Supplementary note: sequence changes in a nanobody modelled against a DUF6878 domain-containing protein

A loop aspartate, the second of two consecutive acids that follow a tryptophan, marks one edge of the site studied here. The target is a DUF6878 domain-containing protein from Sphingomonadaceae, and the binder is a nanobody. Structures and binding outcomes alike are computed, not measured.

Target sequence: MSDTATAAPPAAGSAFDACKQAFFPILAAHGIARVTIGYNGEGDEGQVNDVAAFDDAGDQVDLPAVDCERHQLGFDGTIASDVTDLASALDSFATEALCALYMGWEDNAGSCGELEILTAPRTVTLTHNWRIETFDTTVSEL

Starting nanobody sequence: DVQLQASGGGSVQAGGSLRLSCVASQNIDYFYTYGWYRQVPGSQRERVALIFAILTNYAGSVEGRFTISRDNAKNSIYLQMNNLKPEDSAVYYCRAGGRRRYWGQGTQVTVSS

Predicted starting complex, target first:
């Protein structure tokens, strides 16, 4: 159990699949080999970082200013869809994945992680690290 | 910006029920998550329940007793609290979030034995 990656709930998975079908062709067409979205949260505070894109050589590049379909899990379990810019679509995808898989990611000791999109293999992975509090105790005699 | 108004707190005997409400000043479709948190003086605020679309998450201490829900037509999020225990006594806060967090005013819940 602990070694198995957390799977998205079935309803959220359908929205994620629709998003991937939308953005992968666009990423491929514009030479984007890799996309990353990092996050860090603790103490009931949190930040999802801006989308970063990289070409085949590993150099960071700007995302193209193009439209992309965005698909989100609706309140009734249906998929809500619209069109927005690619950067916003990717940001929404990452934020929804984080919320669906790891609700409460920023509470207490919190967590950090990264969503990675690889265009050629058409893979999306979310590496999530929960923080564990430990103590490094030092004792001094006066 | 976004205003959240929590209400429905009060005093109740152990085993009783309360329903908390949180009304948003904007359409609640604009945010990814809503939640209820509680705080006892001198302690850290603790997560009670979260809702994201139809997905829910509960603290273990309240699972099976509390139910979070939403009513988009009323821009409202609810917490139905059943089989209340004295350890549920706290100030309850609602929250809306995604990339940013917005907190409501607290509402006091007091459960007497």
């Amino acid at each position: 159990m602990s070694d198995t990656a957390t799977a998205a709930p079935p309803a959220a998975g359908s929205a994620f699949d629709a998003c991937k079908q939308a953005f992968f062709p666009i990423l491929a067409a514009h030479g984007i080999a890799r996309v990353t979205i990092g996050y860090n949260g603790e103490g009931d505070e949190g930040q999802v970082n801006d989308v970063a894109a990289f070409d085949d050589a590993g150099d960071q590049v700007d995302l193209p200013a193009v439209d992309c379909e965005r698909h989100q899990l609706g309140f009734d379990g249906t998929i809500a869809s619209d069109v927005t810019d690619l950067a916003s679509a990717l940001d929404s995808f990452a934020t929804e994945a984080l919320c669906a898989l790891y609700m409460g990611w920023e509470d207490n000791a919190g967590s950090c992680g990264e969503l990675e999109i690889l265009t050629a293999p058409r893979t999306v992975t979310l590496t999530h690290n929960w923080r564990i509090e430990t103590f490094d105790t030092t004792v001094s005699e006066l | 910006d976004v205003q959240l108004q929590a209400s429905g707190g009060g005093s109740v005997q152990a085993g009783g029920s309360l329903r908390l409400s949180c009304v948003a000043s904007q359409n609640i479709d604009y945010f990814y998550t809503y939640g209820w948190y509680r705080q006892v003086p001198g302690s850290q605020r603790e997560r009670v329940a979260l809702i994201f679309a139809i997905l829910t998450n509960y603290a273990g201490s309240v699972e099976g007793r509390f139910t979070i829900s939403r009513d988009n037509a009323k821009n409202s999020i609810y917490l139905q609290m059943n089989n209340l225990k004295p350890e549920d006594s706290a100030v309850y806060y609602c929250r809306a979030g995604g990339r940013r967090r917005y907190w409501g005013q607290g509402t006091q819940v007091t459960v007497s034995s």

Residues are numbered sequentially along each chain, so nanobody positions do not follow antibody numbering schemes. The aspartate is target D107. In the starting model, binder Y37 hydrogen-bonds to it and binder R47 forms a salt bridge with it. Nearby, binder R95 and R101 pair with target E106. The other side of the site is greasier: binder L50, F52, A53, I54 and L55, all in CDR2, cover a surface that includes target P9, L73, C99, A100 and M103. Each mutant below is compared with the parent sequence, the best design so far, and replaces it only if predicted to bind better.

The first mutant carries three substitutions: D29->R in CDR1, and R99->K and R101->Y in CDR3. With all three in place, the complex is predicted to be far more stable, and the mutant becomes the parent sequence. D29 lies only loosely near target F75, and R29 finds no lasting partner. R99 bridges target D50 and D91 and also contacts V48; K99 keeps only the salt bridge with D91. R101 gives up its salt bridge with target E106, while Y101 hydrogen-bonds to E106 and lies against E45 and G46. Binder R45 also gains contact with target D44 and the backbone of G43. Removing the acid at position 29 plausibly suits such an acidic target, but the three effects cannot be separated.

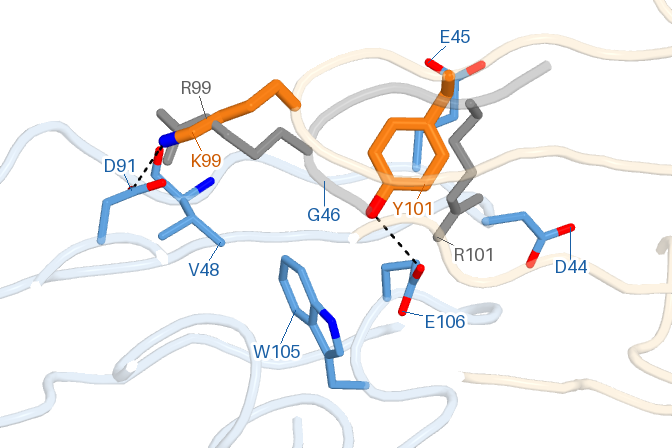
Close-up of R101->Y and R99->K, with old side chains gray, new ones orange, and target residues D44, E45, G46, V48, D91, W105 and E106 blue. Each close-up shows one of several predicted models, with close polar atoms joined by dashes; only those that persist from model to model count as bonds in the text.

The next mutant combines A53->W and N57->R in CDR2 with Y101->N in CDR3. Its predicted affinity for the target is much worse, and the parent sequence stays. In the parent, A53 rests on target L73, N57 touches M103, and Y101 contacts E45, G46 and E106. The mutant's placement on the target is not modelled reliably, so its new contacts cannot be read. Asparagine lacks the aromatic surface of Y101, which may contribute, though the trio hides the share of each substitution.

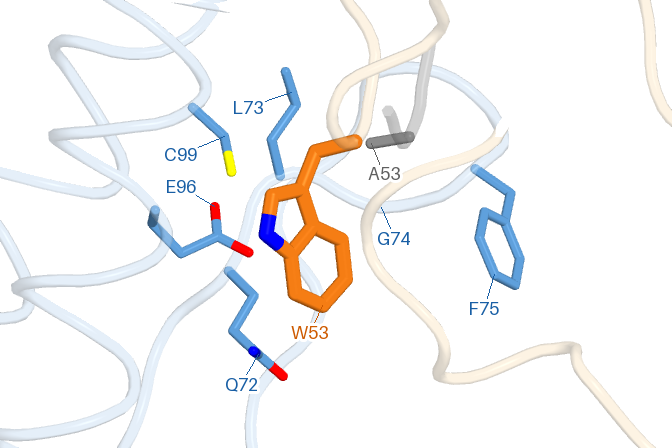
Close-up of A53->W laid onto the earlier design's pose, with target residues L73, F75, E96 and C99 among those drawn.

I54->V, in CDR2, is a single substitution. The mutant is predicted to bind about on par with the parent sequence, which is retained. I54 sits against target L73 and G77; V54 sits against D76 and G77, while the neighbouring binder F52 picks up A100. Valine is only slightly smaller and equally nonpolar, which probably explains the small effect.

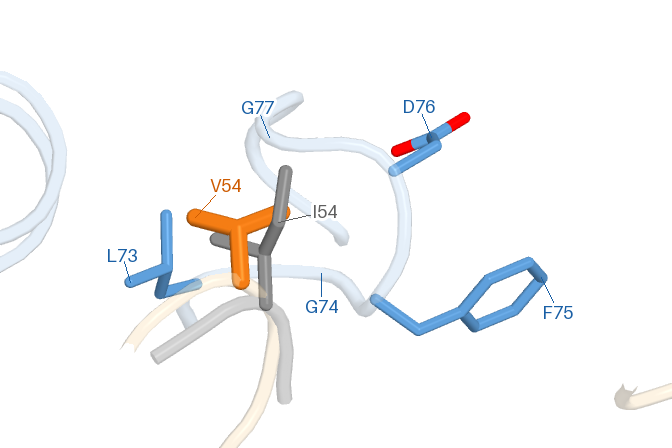
Close-up of I54->V, with target residues L73, G74, F75, D76 and G77.

G98->N alters the tip of CDR3. In terms of predicted binding, it is a large step backward, and the parent sequence stays. G98 makes only a glancing approach to target G46, and the model gives no dependable position for N98. The lost contact is too small to explain the result; a likelier cause is that the loop has no room for a side chain here.

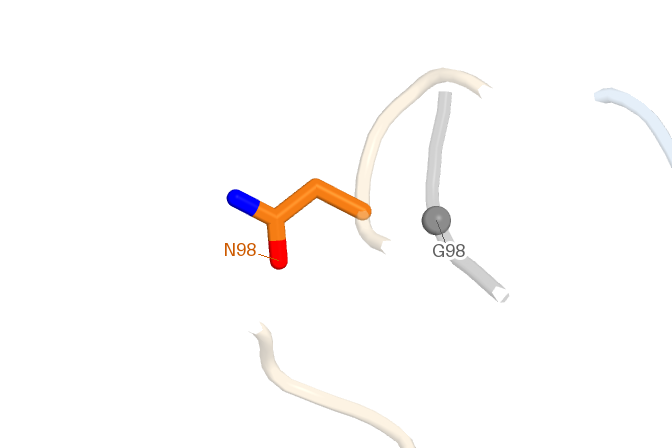
Close-up of G98->N laid onto the earlier design's pose, where no target residue is close enough to be drawn.

Another triple mutant joins Y30->F and T33->K in CDR1 to Y101->A in CDR3. With these substitutions, the complex is predicted to be far less stable, so the parent sequence is kept. Y30 lies on target F75, T33 on M103, and Y101 on E45, G46 and E106, with a hydrogen bond to E106. None of the replacements can be placed with confidence. Alanine removes both the ring and the hydroxyl of Y101, a plausible part of the loss, but not one this mutant isolates.

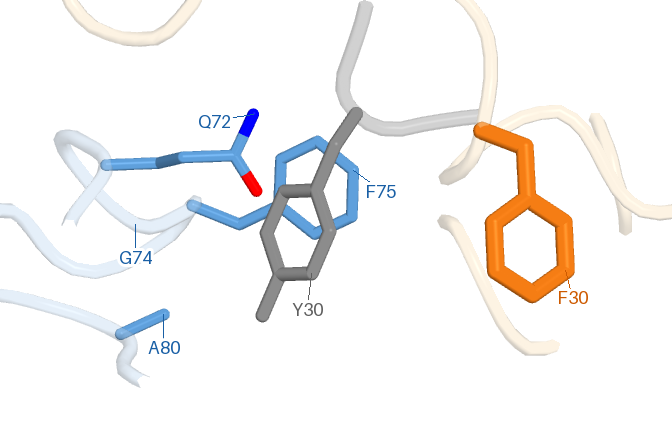
Close-up of Y30->F laid onto the earlier design's pose, with target residues Q72, G74, F75 and A80.

F31->W in CDR1, N57->S in CDR2 and K99->I in CDR3 are tested together. Predicted affinity for the target worsens greatly, and the parent sequence does not change. F31 contacts target R70, Q72 and S92; N57 contacts M103; K99 holds its salt bridge with D91. The mutant's own contacts are again too uncertain to describe. Isoleucine carries no charge and cannot pair with D91, which may matter, although the other two substitutions could be equally responsible.

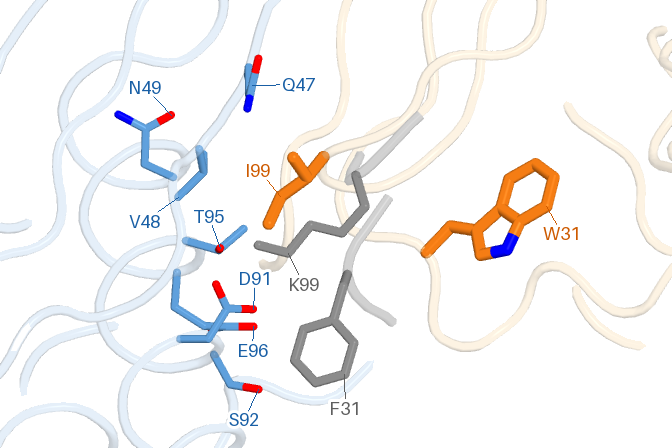
Close-up of K99->I and F31->W laid onto the earlier design's pose, with target residues V48, D91, S92, T95 and E96 among those drawn.

I28->L sits at the start of CDR1. The mutant is predicted to bind more tightly than the parent sequence and takes its place. Neither I28 nor L28 has a lasting contact with the target, so any benefit must be indirect. Around it, binder Y32 gains a hydrogen bond to target S92 and packing against T95 and E96, while binder Y30 leaves F75 and F31 leaves R70 and Q72. Leucine has a different shape from isoleucine at the same size, and may let CDR1 settle differently.

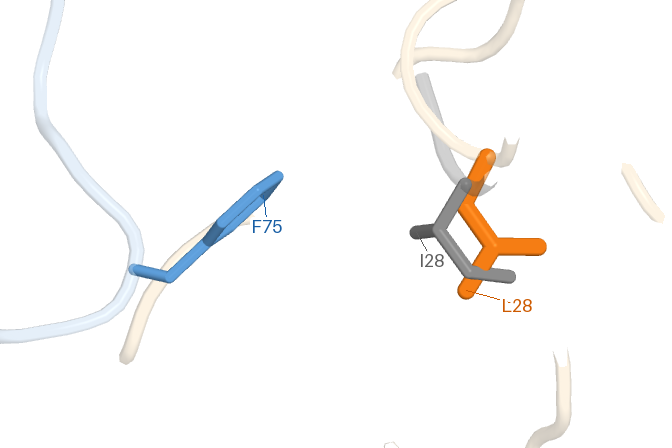
Close-up of I28->L, with target residue F75.

I54->T returns to the CDR2 position where valine was tried. In terms of predicted binding, it is a step backward, and the parent sequence stays. I54 covers target D76 and G77; T54 keeps D76 but loses G77, and the adjacent binder L55 loses L73. Threonine is close to valine in size but polar, so the loss plausibly reflects a need for a nonpolar side chain.

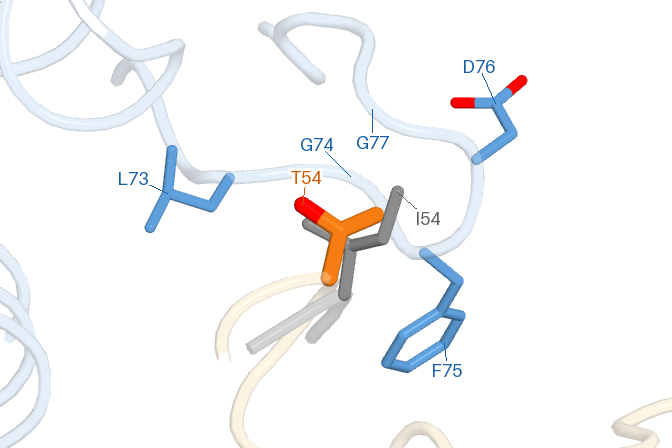
Close-up of I54->T, with target residues L73, G74, F75, D76 and G77.

Y32->S in CDR1, I51->L in CDR2 and K99->V in CDR3 form the next mutant. With all three, the complex is predicted to be far less stable, and the parent sequence is retained. Y32 hydrogen-bonds to target S92 and lies on T95 and E96, whereas I51 and K99 only graze M103 and D91. No trustworthy placement emerges for the mutant. Serine cannot replace the broad ring of Y32, a likely contributor, though the substitutions are not tested apart.

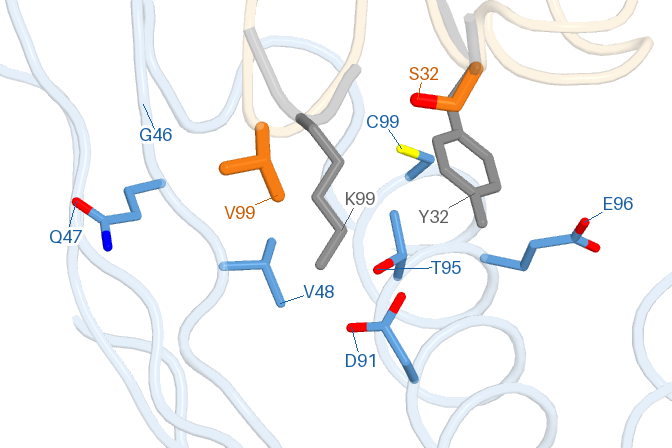
Close-up of K99->V and Y32->S laid onto the earlier design's pose, with target residues V48, D91, T95, E96 and C99 among those drawn.

G98->D places an acid at the CDR3 glycine. Predicted affinity for the target falls sharply, and the parent sequence stays. G98 has no lasting target contact to lose, and D98 cannot be positioned reliably, so the contacts do not explain the outcome. As with asparagine, the inference is that a side chain of any kind is poorly tolerated here.

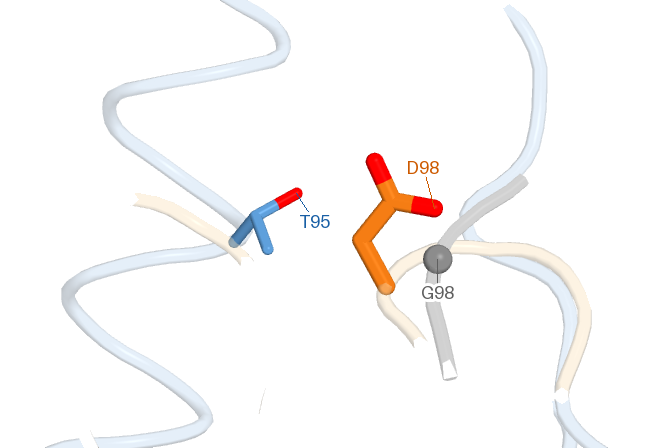
Close-up of G98->D, with target residue T95.

G97->W changes the neighbouring glycine. The mutant is predicted to bind more tightly than the parent sequence and replaces it. G97 makes no lasting contact, while W97 packs against target V48, T95, C99 and W105. Binder R70 and Y101 also gain hydrogen bonds to the backbones of target F75 and G46, respectively. In exchange, Y32 loses its hydrogen bond to S92 and R95 its salt bridge with D107. The large aromatic surface of tryptophan, set against mostly nonpolar neighbours, probably outweighs these losses.

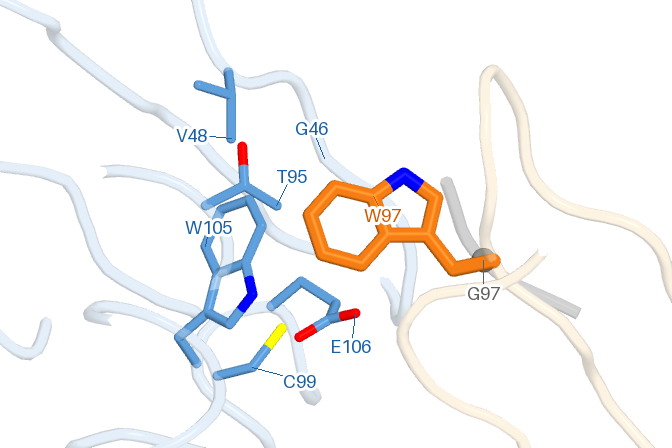
Close-up of G97->W, with target residues G46, V48, T95, C99, W105 and E106.

I54->V is repeated in this new parent sequence. In terms of predicted binding, it is neither a gain nor a loss, and the parent sequence stays. Both I54 and V54 contact target D76 and G77, consistent with two similar nonpolar side chains doing the same job.

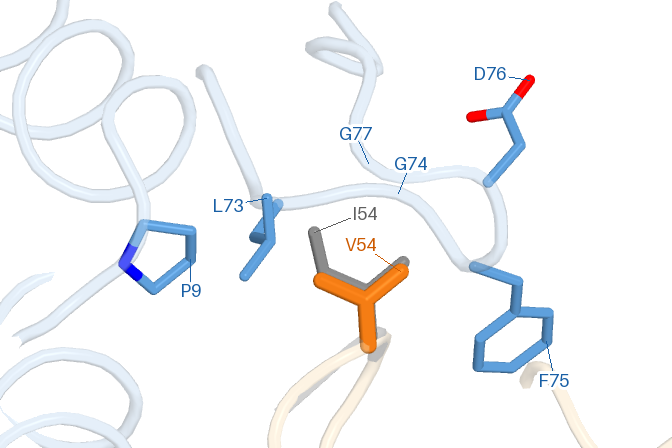
Close-up of I54->V, with target residues P9, L73, G74, F75, D76 and G77.

Y32->F removes a single hydroxyl from CDR1. With it, the complex is predicted to be far less stable, and the parent sequence is kept. Y32 packs on target T95 and E96; F32 holds no lasting contact, and binder Q44 loses N108. The hydroxyl makes no listed hydrogen bond to the target in this parent, so the contacts show what is lost but not why. Phenylalanine's lower polarity may suit the position less well.

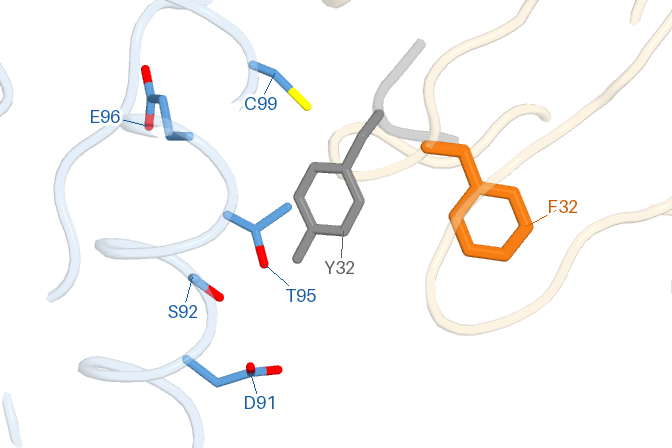
Close-up of Y32->F, with target residues D91, S92, T95, E96 and C99.

L55->V shortens a CDR2 side chain. Predicted affinity for the target worsens, and the parent sequence does not change. L55 reaches target P9, L73 and A100. V55 keeps P9 and gains M103, which binder T33 also now touches, but L73 and A100 are lost. The shorter side chain probably fills this greasy patch less completely.

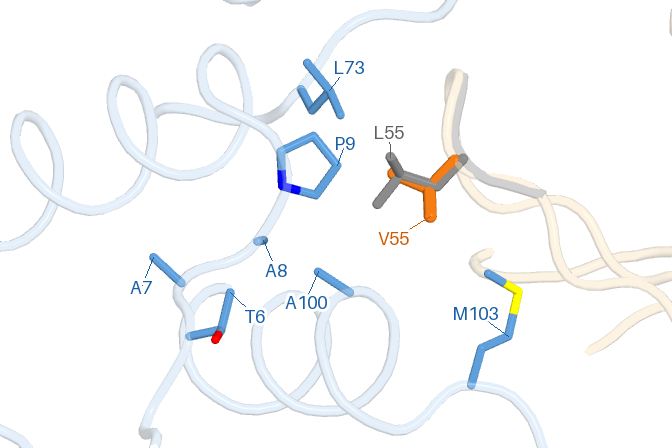
Close-up of L55->V, with target residues P9, L73, A100 and M103 among those drawn.

F52->Y, I54->V and L55->N alter CDR2 together. The mutant is predicted to bind far more weakly than the parent sequence, which remains in place. Y52 keeps the contacts of F52 with target E96, C99, A100 and M103 and adds a hydrogen bond to E96; V54 keeps D76 and G77. N55, however, only skims L73 and M103, losing P9 and A100. Elsewhere, K99 gains a salt bridge with D91 and a hydrogen bond to T95, while R95 loses the backbone of D44 and W103 loses E45. A polar side chain in a greasy patch is a likely cause, but F52->Y cannot be cleared.

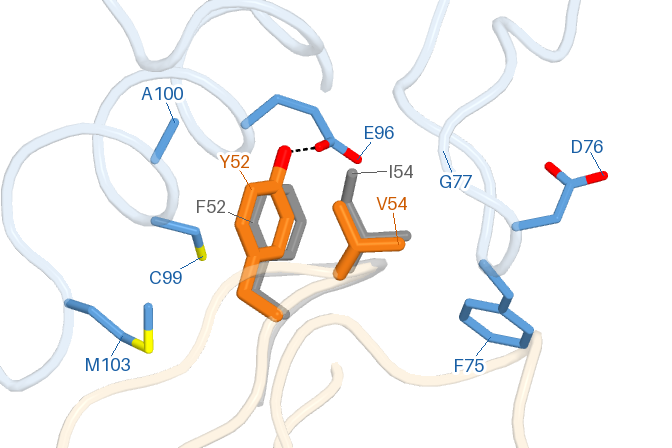
Close-up of F52->Y and I54->V, with target residues F75, D76, G77, E96, C99, A100 and M103.

The best design overall is therefore the G97->W mutant, which also carries I28->L, D29->R, R99->K and R101->Y. It is predicted to bind far better than the starting nanobody.

Final nanobody sequence: DVQLQASGGGSVQAGGSLRLSCVASQNLRYFYTYGWYRQVPGSQRERVALIFAILTNYAGSVEGRFTISRDNAKNSIYLQMNNLKPEDSAVYYCRAWGKRYYWGQGTQVTVSS

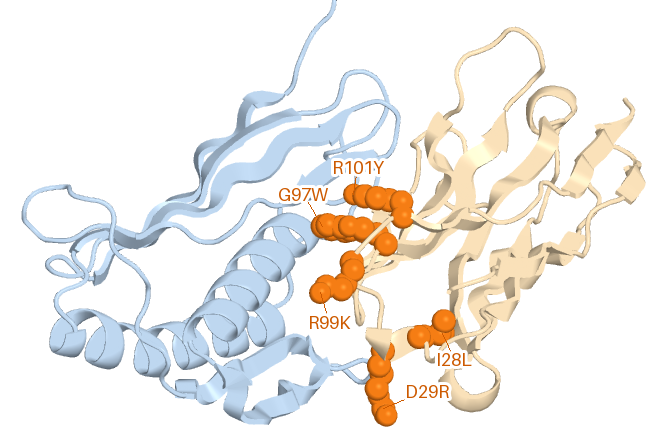
The whole final complex, with the target pale blue, the binder pale orange, and the side chains that differ from the start shown as orange spheres.

For this target, the predictions favor a binder that meets two kinds of surface. Against the acids, basic and hydrogen-bonding side chains carry the contact: in the final model, binder R45 pairs with target D44, R47 and Y37 with D107, and R95 and Y101 with E106. Against the greasier surface, CDR2 needs nonpolar side chains. Leucine is favored at 55, where valine is predicted to be weaker, and isoleucine or valine serves equally at 54, where threonine does not. F52 covers C99, A100 and M103, but tyrosine there is untested alone.

In CDR3, the predictions favor a large aromatic at 97 and glycine at 98, where both asparagine and aspartate are predicted to be very harmful. In CDR1, they favor tyrosine at 32, since even phenylalanine costs much, and leucine at 28, for reasons the contacts leave open. Other preferences are less certain because the substitutions came in groups: tyrosine at 101 over asparagine or alanine, a basic residue at 99 over isoleucine or valine, arginine over aspartate at 29, and the original A53 and N57. The main things to avoid are polar or shortened side chains facing L73 and A100, and any side chain at position 98.